# Side-chain changes at an antibody interface with shikimate dehydrogenase

A surface that mixes amides, carboxylates, exposed backbone and hydrocarbon poses a difficult chemical problem: a binder must cover the nonpolar groups while replacing the hydrogen bonds that polar groups make with water. The site considered here, on a Bacteroidota shikimate dehydrogenase, is such a surface, and the binder is an antibody Fv.

Target sequence: MAAGSATVVQPVADGDQQGIIQALVLGTGGASKAVCFGLEQLGVPYVCVSRTPGPDRLTYEALTADLYQSHRLIVNTTPLGMSPKTETCPPLDYDRLGEGYLLFDLVYNPAMTRFLNEGAVRGALVKNGLEMLHLQAEAAWAIWQG

Starting Fv: VH: EVQLQESGPSLVKPSQTLSLTCSVTGDARLVDALSWIRKFPGNKLEYMGYINLLDFTNYHPSLKSRISITRDTSKNQHYLQLSSVTTEDTATYYCANTQRGYWGEGTLVTVSA VL: DIVLTQSPATLSVTPGDSVSLSCRASQSVGQNLHWYQQKSHESPRLLIKYAFLLRSGIPSRFSGSGSGTDFTLSINSVETEDFGMYFCQQIKRNHPTFGGGTKLEIK

Computed backbone of the complex, before any changes:
Amino acid sequence: MAAGSATVVQPVADGDQQGIIQALVLGTGGASKAVCFGLEQLGVPYVCVSRTPGPDRLTYEALTADLYQSHRLIVNTTPLGMSPKTETCPPLDYDRLGEGYLLFDLVYNPAMTRFLNEGAVRGALVKNGLEMLHLQAEAAWAIWQG
Amino acid sequence: EVQLQESGPSLVKPSQTLSLTCSVTGDARLVDALSWIRKFPGNKLEYMGYINLLDFTNYHPSLKSRISITRDTSKNQHYLQLSSVTTEDTATYYCANTQRGYWGEGTLVTVSA
Amino acid sequence: DIVLTQSPATLSVTPGDSVSLSCRASQSVGQNLHWYQQKSHESPRLLIKYAFLLRSGIPSRFSGSGSGTDFTLSINSVETEDFGMYFCQQIKRNHPTFGGGTKLEIK
Repeated sequence: MAAGSATVVQPVADGDQQGIIQALVLGTGGASKAVCFGLEQLGVPYVCVSRTPGPDRLTYEALTADLYQSHRLIVNTTPLGMSPKTETCPPLDYDRLGEGYLLFDLVYNPAMTRFLNEGAVRGALVKNGLEMLHLQAEAAWAIWQG
Repeated sequence: EVQLQESGPSLVKPSQTLSLTCSVTGDARLVDALSWIRKFPGNKLEYMGYINLLDFTNYHPSLKSRISITRDTSKNQHYLQLSSVTTEDTATYYCANTQRGYWGEGTLVTVSA
Repeated sequence: DIVLTQSPATLSVTPGDSVSLSCRASQSVGQNLHWYQQKSHESPRLLIKYAFLLRSGIPSRFSGSGSGTDFTLSINSVETEDFGMYFCQQIKRNHPTFGGGTKLEIK
């Protein structure tokens, strides 16, 4: 089994070694449910974020400084930023991001979405979702083969 | 859907190793990661640790020298071992995927001479 | 370790009363605090995530508030099914810790 497939969703924040790594999952559709399932099987607590209120989710306006500070893994599962509408991005407060954050975008076309670029220019680590989905699928496949 | 069931001895002598099994029936993929939690007499809960689908473990620091959490995917089982038990380890032990809300029924383990 | 202190230890009420249960943390956990319910002979059930986010399927009479070190679980108009133990849990730091619990019982 490739160890690299598992590390894509592992905690990456190293500024607080005692902190529990937690995630924001942007979007609430089918791709979001798949990401949430993976985070649950990695033991990574998460909260879903959507433009609209609902059970088990926050709106972007409800995100507080504390939630940004504790949720340093941010996964975009929305189609925002996907070609051809590459100028779009999730409406996060990007000025709260920086070093110690890891952004994953399930959008892979373009490879550098606006979401990823807004984080990268502030010092966040960024990855697109083809690598993430591939690594999670390999881990799940290996478990079922096992 | 999935069911979790703890099993093992209900009585363990001091200084021995407590060994419990969590058996998973139904769709085991829903609970590849499981935590162990115990409830002491007096209703105090303690999070003991977890193992995830990558076999990464995270243990309560006070238990780290005595605890081992493992799993066997071919049997759909997770295991808890707690060495050098004392009467203070008497508790009801649960396995759970707390994020999905799947918990076993719990098994009472008494540590007594 | 982050110690969570719950008060009162026991709260006796009549169905229909509104109640508040307190949880205080020994150091700030921000909003990284969950609330669980455990009824007799049942496993714990997660009610509220991140201090205030009500889980799907939990009645709206439950609500949570607070941040930092002081947190409150409120039950507006207690129903007979609500009696049992209530625990807070912090998830800011390894390892997660639970409070000592509040027993909600019928007067």

Numbering is sequential along each chain. All structures and binding outcomes are computed predictions, not measurements. Each variant is compared with the parent sequence, the best design up to that point.

## Light-chain p.Gln31Glu

Light-chain Gln31, in CDR-L1, hydrogen-bonds to target Thr64. Once glutamate replaces it, the Fv is predicted to bind far more loosely, and the parent sequence stands.

No reliable binding arrangement emerges. Glutamate cannot donate a hydrogen bond as the amide can, and its charge may be repelled by nearby target Asp66.

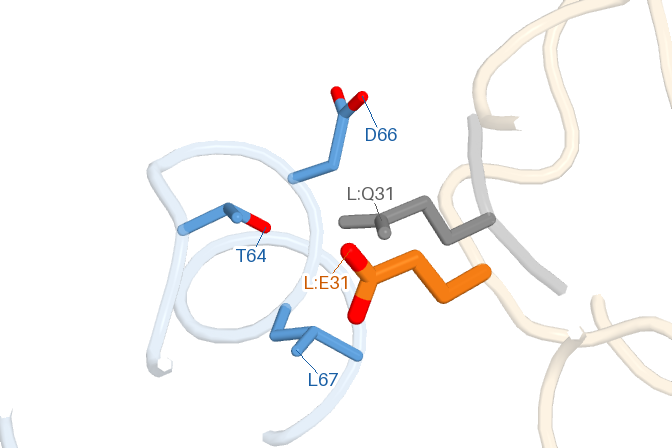
Light-chain p.Gln31Glu on the parent pose, with the old side chain gray, the new one orange and target Thr64, Asp66 and Leu67 blue. Only one of the repeated predictions is pictured each time, with dashes for its possible hydrogen bonds; the text counts only contacts that most of the models share.

## Light-chain p.Gly30Pro, p.Asn32Ser and p.Tyr50Arg

Light-chain Gly30 grazes target Asp66, and Asn32 hydrogen-bonds to target Gln22 and Ser70. Tyr50, in CDR-L2, bonds to target Gln22 and His71 and lies against Val47 and His71. If tested, this variant is expected to fall far behind the parent sequence, which is retained.

The model cannot place it with confidence. Disturbing two partners of target Gln22 is a plausible cause, although proline could also distort CDR-L1.

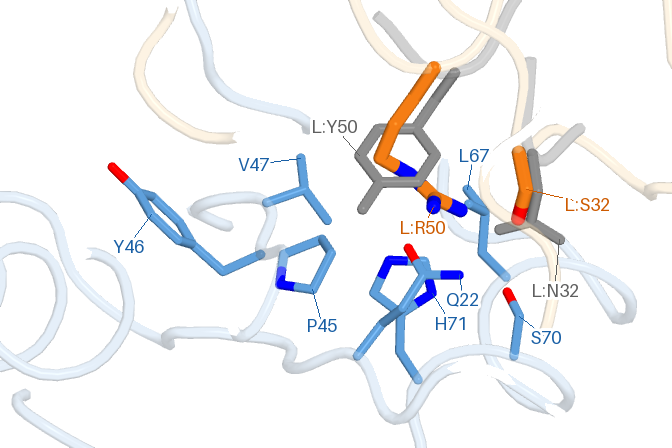
Light-chain p.Tyr50Arg and p.Asn32Ser on the parent pose, near target Gln22, Val47, Ser70 and His71.

## Light-chain p.Lys92Leu

Light-chain Lys92, in CDR-L3, forms a backbone-to-backbone hydrogen bond with target Ile20. By the model's reckoning, the leucine variant is a stronger binder, and it becomes the parent sequence.

The backbone bond persists, the Fv shifts, and light-chain Leu53 reaches target Arg57. Leucine itself adds no contact, so the benefit may come indirectly from the altered seating.

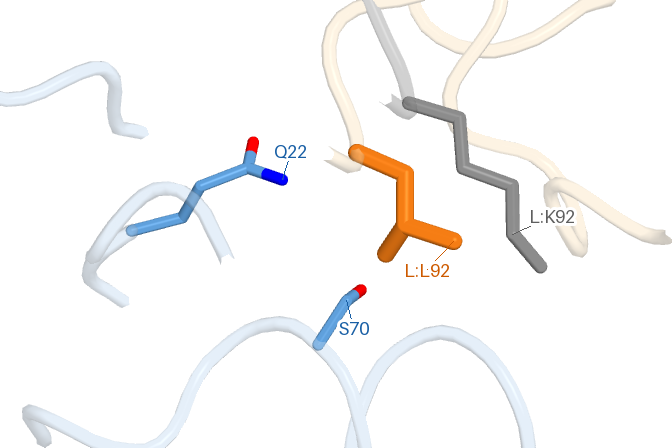
Light-chain p.Lys92Leu beside target Gln22 and Ser70.

## Heavy-chain p.Leu30Gln with light-chain p.Tyr50Ser and p.Arg93His

Heavy-chain Leu30 rests on target Phe37 and bonds through its backbone to Gln41. Light-chain Tyr50 now adds target Leu67 to its contacts, while light-chain Arg93 lies along target Gln17 and bonds to its backbone. With the parent sequence as the baseline, these changes sharply lower predicted affinity and are discarded.

The complex is too uncertain to assign contacts. Serine cannot replace an aromatic ring and glutamine is a polar neighbour for phenylalanine, but no single change can be blamed.

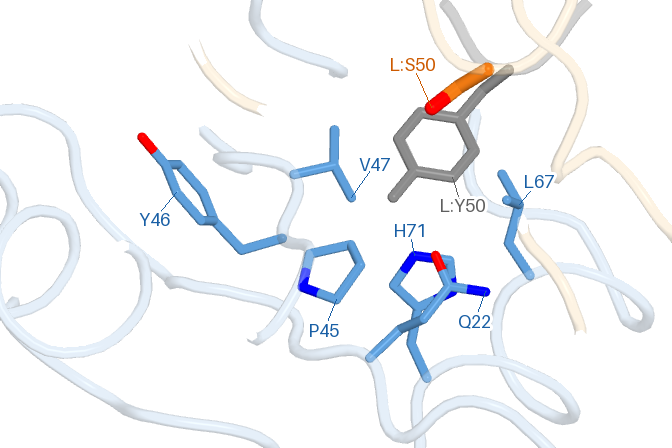
Light-chain p.Tyr50Ser on the parent pose, near target Gln22, Val47, Leu67 and His71.

## Heavy-chain p.Ala33Arg and p.Leu53Gln with light-chain p.Ile91Tyr

Heavy-chain Ala33 and Leu53 both touch target Gln41 and bond to it through their backbones, and Leu53 also meets target Leu42. Light-chain Ile91 engages target Gln22 by packing and a backbone bond. With all three replaced, the Fv is predicted to bind much more loosely, so the parent sequence remains.

No dependable pose results. Tyrosine may crowd target Gln22, or the new polar heavy-chain groups may be costly to bury.

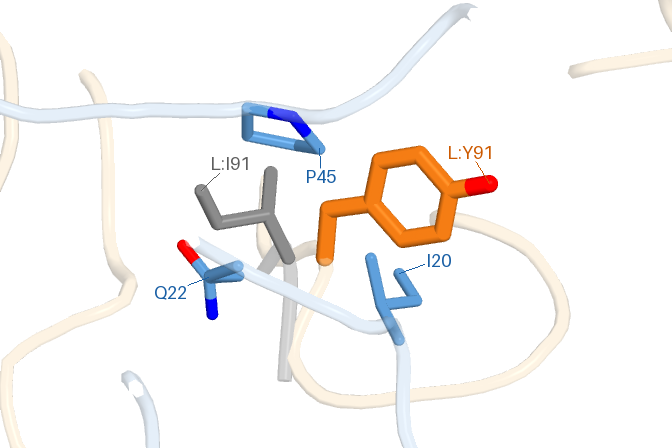
Light-chain p.Ile91Tyr on the parent pose, near target Ile20, Gln22 and Pro45.

## Heavy-chain p.Arg29Asn, p.Asn52Glu and p.Leu53Val

Heavy-chain Arg29 only brushes target Phe37 and Gln41. In CDR-H2, Asn52 lies against target Leu42 and bonds to its backbone, beside Leu53 on target Gln41 and Leu42. If tested, the variant should come out behind the parent sequence, according to the model, and it is set aside.

Heavy-chain Asn29 remains peripheral, Glu52 loses the hydrogen bond, and Val53 keeps target Gln41 but releases Leu42. A new bond from heavy-chain Asp32 to target Gln41 does not compensate. The lost amide may matter most, since a carboxylate cannot donate to a backbone carbonyl.

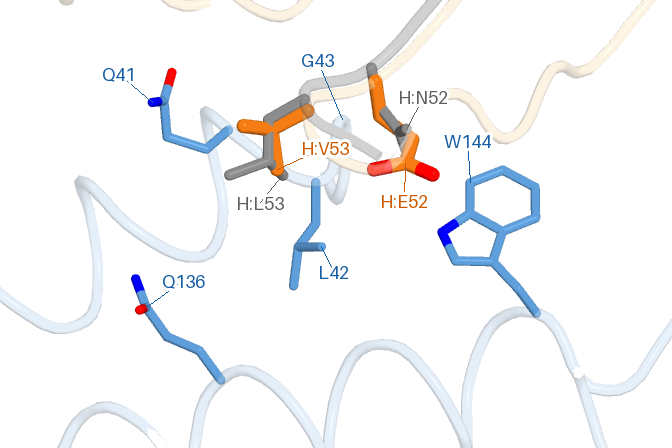
Heavy-chain p.Leu53Val and p.Asn52Glu beside target Gln41, Leu42 and Gly43.

## Heavy-chain p.Ala33Tyr and p.Leu53Ile

Heavy-chain Ala33, in CDR-H1, offers target Gln41 a methyl group and a backbone bond, while Leu53 spans target Gln41 and Leu42. The model rates this variant a stronger binder, and both changes enter the parent sequence.

Tyr33 gives up the backbone bond but covers target Gln41 and Gly43. Ile53 keeps its hold on target Gln41 and loses Leu42. Heavy-chain Asp32 bonds to target Gln41 and heavy-chain Gln99 reaches Gly43, although light-chain Leu53 leaves target Arg57 and Leu58. The ring plausibly fills the space over the target glycine, which has no side chain.

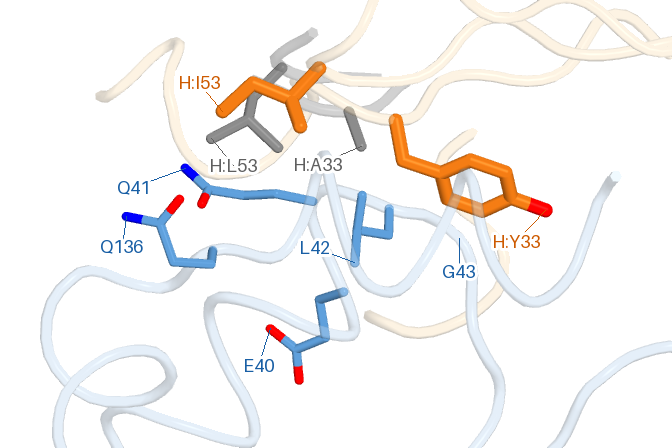
Heavy-chain p.Ala33Tyr and p.Leu53Ile beside target Glu40, Gln41, Leu42 and Gly43.

## Heavy-chain p.Arg29Ile

Heavy-chain Arg29 still makes only glancing contact with target Phe37 and Gln41. Isoleucine keeps predicted affinity near the baseline, and the parent sequence is unchanged.

Ile29 settles against target Phe37, and light-chain Leu53 regains target Leu58. However, heavy-chain Asp32 and Gln99 lose packing against target Gln41 and Gly43, respectively, so gains and losses may cancel.

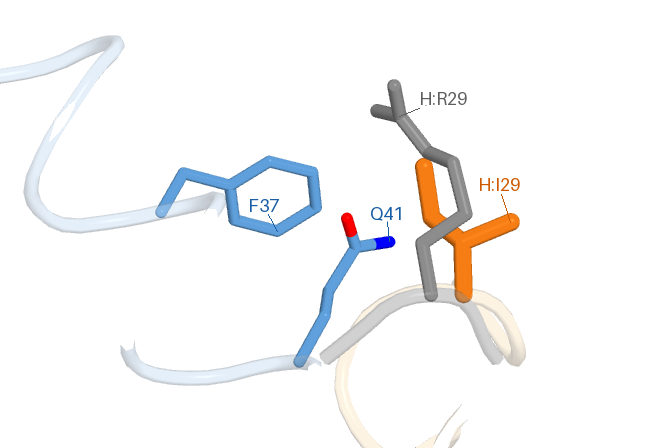
Heavy-chain p.Arg29Ile beside target Phe37 and Gln41.

## Heavy-chain p.Tyr50Asn with light-chain p.Arg93His

Heavy-chain Tyr50 has no persistent target contact. Light-chain Arg93 lies across target Gln17 and Gln18 and bonds to the Gln17 backbone. Once both are replaced, the Fv is expected to bind more loosely, and neither change is kept.

Heavy-chain Asn50 also makes no steady contact, while light-chain His93 touches target Asp14 and Gln17 and bonds to the latter. Light-chain Leu53 recovers target Leu58, but light-chain Ile91 loses its bond to target Gln22, light-chain Pro96 leaves Ile20, and heavy-chain Gln99 leaves Gly43. Either change might unsettle CDR-L3, the tyrosine through lost internal support.

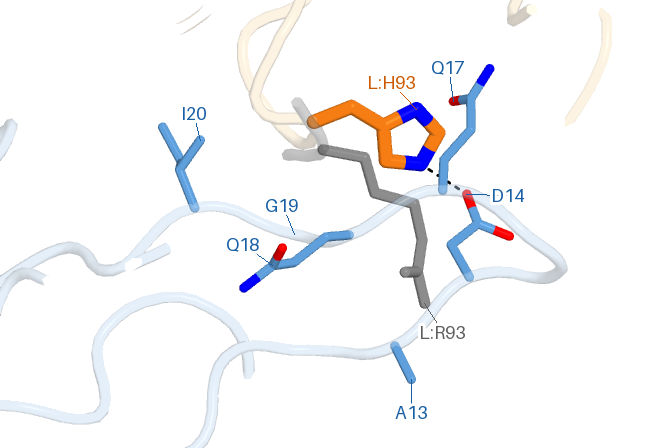
Light-chain p.Arg93His beside target Asp14, Gln17, Gln18 and Ile20.

## Heavy-chain p.Tyr33Phe with light-chain p.Arg93Leu

Heavy-chain Tyr33 covers target Gln41 and Gly43, and light-chain Arg93 engages target Gln17 and Gln18. If tested, this pair is predicted to come out about level with the parent sequence, which stays in place.

Heavy-chain Phe33 preserves both contacts, suggesting that the hydroxyl is dispensable. Light-chain Leu93 lies against target Ala13, Asp14 and Gln17, and light-chain Gln27 gains a bond to Asp14, perhaps offsetting the one arginine made.

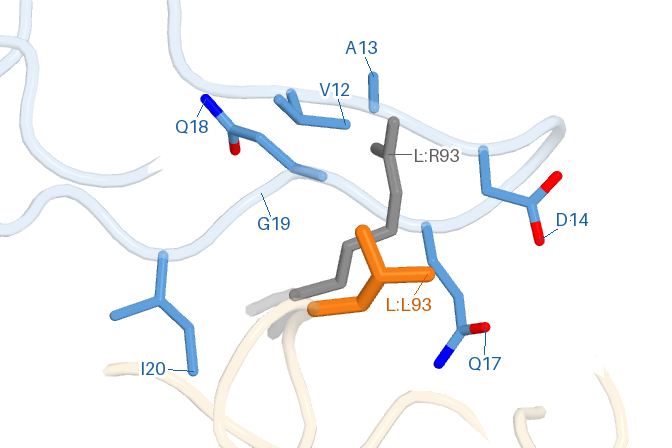
Light-chain p.Arg93Leu beside target Ala13, Asp14, Gln17 and Gln18.

## Heavy-chain p.Leu54Met with light-chain p.Leu92Pro

Heavy-chain Leu54 rests on target Leu42, and light-chain Leu92 pairs with the backbone of target Ile20. By the model's reckoning, the variant is a far weaker binder, and it is dropped.

Its placement is unresolved. Proline lacks an amide hydrogen and restricts the backbone, so it may disrupt the pairing with target Ile20, though methionine could contribute too.

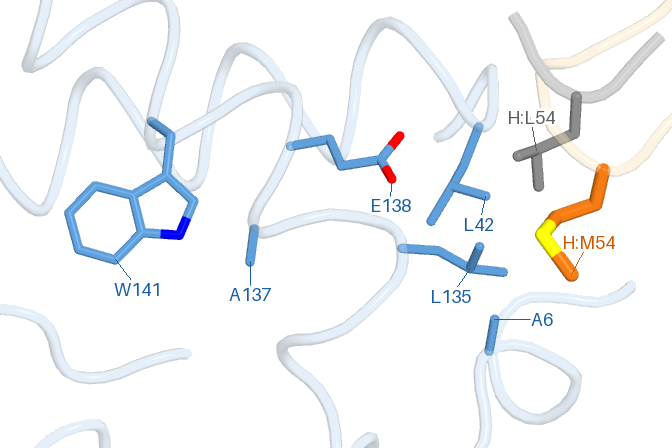
Heavy-chain p.Leu54Met among target Ala6, Leu42, Leu135 and Trp141.

## Heavy-chain p.Asn52Leu with light-chain p.Leu92Met

Heavy-chain Asn52 bonds to the backbone of target Leu42, as light-chain Leu92 does to that of target Ile20. Relative to the parent sequence, these changes greatly lower predicted affinity and are not retained.

Again no credible complex forms. Methionine can in principle keep a backbone bond, whereas leucine cannot reproduce the asparagine's side-chain bond. This points to heavy-chain position 52, consistent with the glutamate variant, without isolating it.

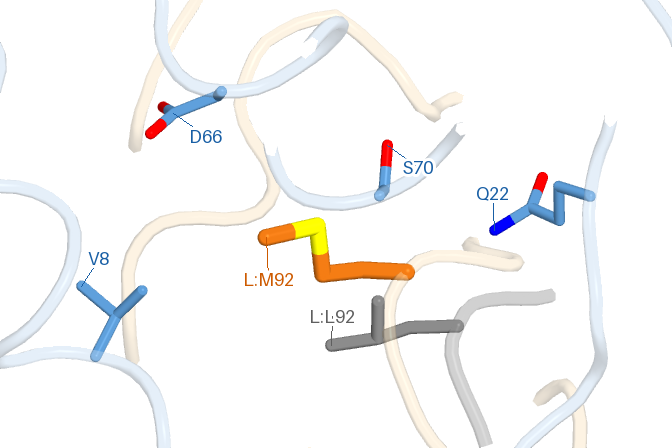
Light-chain p.Leu92Met near target Val8, Gln22, Asp66 and Ser70.

## Heavy-chain p.Arg29Ile and p.Gly101Asp with light-chain p.Gln31Asn

Heavy-chain Arg29 skims target Phe37 and Gln41, and Gly101, in CDR-H3, has no stable target contact. Light-chain Gln31 bonds to target Thr64 and touches Thr64 and Asp66. Once this variant is adopted, the Fv is predicted to bind more tightly, and all three changes pass into the parent sequence.

Heavy-chain Ile29 meets target Phe37, while Asp101 makes no lasting contact. Light-chain Asn31 keeps the Thr64 bond and lies against target Asp66 and Leu67. Light-chain Phe52 gains target Thr64 and Leu67, and light-chain Leu53 regains Leu58. The shorter neutral amide may let the light chain sit closer. Ile29 alone made little difference, but the credit cannot be divided among the three.

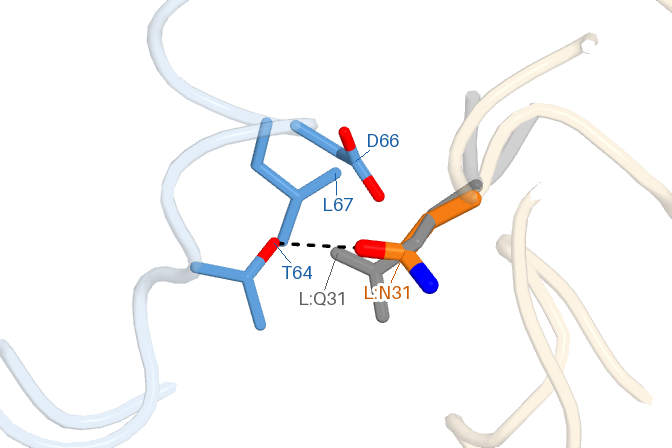
Light-chain p.Gln31Asn beside target Thr64, Asp66 and Leu67.

## Heavy-chain p.Asp32Glu

Heavy-chain Asp32 hydrogen-bonds to target Gln41. If tested, the glutamate variant is expected to come out roughly level, so the parent sequence keeps aspartate.

Glu32 lies against target Gln41 and bonds through its backbone instead, apparently an even exchange.

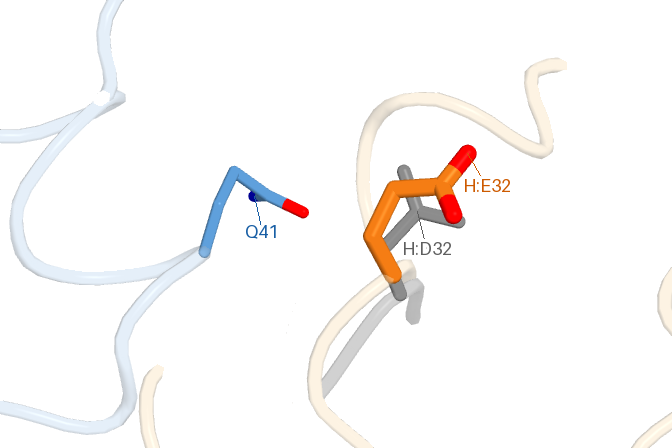
Heavy-chain p.Asp32Glu beside target Gln41.

## Heavy-chain p.Tyr33Ala

Heavy-chain Tyr33 lies over target Gln41 and Gly43. The model judges the alanine variant a weaker binder, and tyrosine stays.

Ala33 touches target Gln41 but no longer reaches Gly43. This reversion isolates the tyrosine's contribution and, together with the phenylalanine variant, suggests that the ring supplies it.

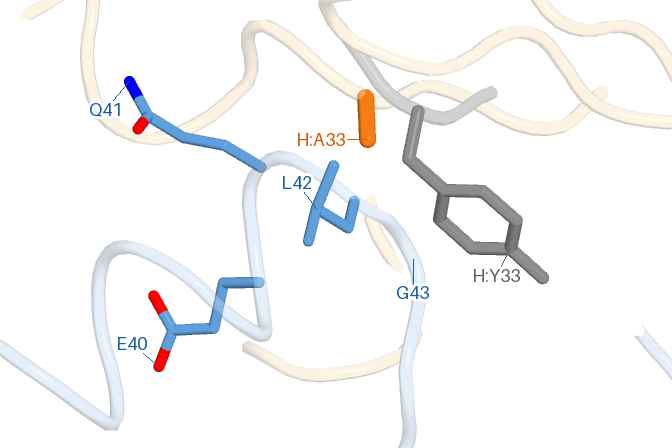
Heavy-chain p.Tyr33Ala beside target Glu40, Gln41, Leu42 and Gly43.

## The resulting design

The best design carries heavy-chain p.Arg29Ile, p.Ala33Tyr, p.Leu53Ile and p.Gly101Asp, with light-chain p.Gln31Asn and p.Lys92Leu. Its interface is confidently modelled, and it is predicted to bind far better than the starting Fv.

Final Fv: VH: EVQLQESGPSLVKPSQTLSLTCSVTGDAILVDYLSWIRKFPGNKLEYMGYINILDFTNYHPSLKSRISITRDTSKNQHYLQLSSVTTEDTATYYCANTQRDYWGEGTLVTVSA VL: DIVLTQSPATLSVTPGDSVSLSCRASQSVGNNLHWYQQKSHESPRLLIKYAFLLRSGIPSRFSGSGSGTDFTLSINSVETEDFGMYFCQQILRNHPTFGGGTKLEIK

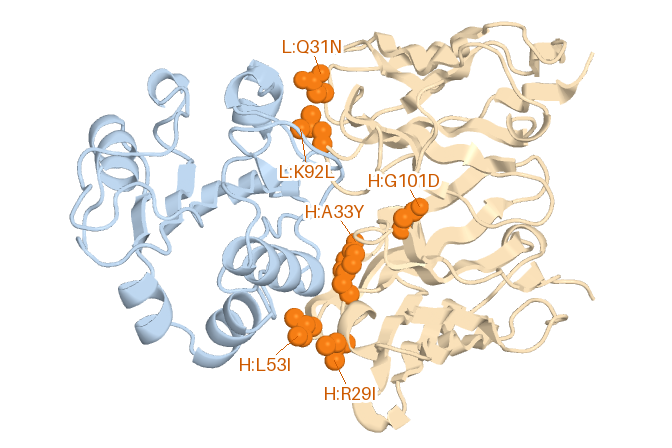
The whole final complex, with the target pale blue, the binder pale orange and side chains that differ from the start as orange spheres.

## What the target asks of a binder

On the heavy chain, the predictions favor an aromatic ring at position 33 over target Gln41 and Gly43, and asparagine at 52 for the backbone of target Leu42. Aliphatic residues at 29 and 30 meet target Phe37, and those at 53 and 54 meet Gln41 and Leu42. Either acidic residue serves at 32. Gln99 bonds to the backbone of target Val44 and Arg100 forms a salt bridge with Glu40, although neither is varied here.

On the light chain, they favor a neutral amide at 31 for target Thr64, with Asn32 and Tyr50 retained around target Gln22, Ser70 and His71. Phe52 and Leu53 supply nonpolar cover for target Leu58. Positions 91 to 94 hydrogen-bond along the target stretch from Gln17 to Gln22, largely through backbone, with leucine preferred to lysine at 92.

The clearest thing to avoid is a carboxylate at light-chain 31, near target Asp66, followed by loss of the ring at heavy-chain 33. On evidence from combined changes only, the predictions also disfavor replacing heavy-chain Asn52 or light-chain Tyr50, and introducing proline at light-chain 92 or histidine at light-chain 93.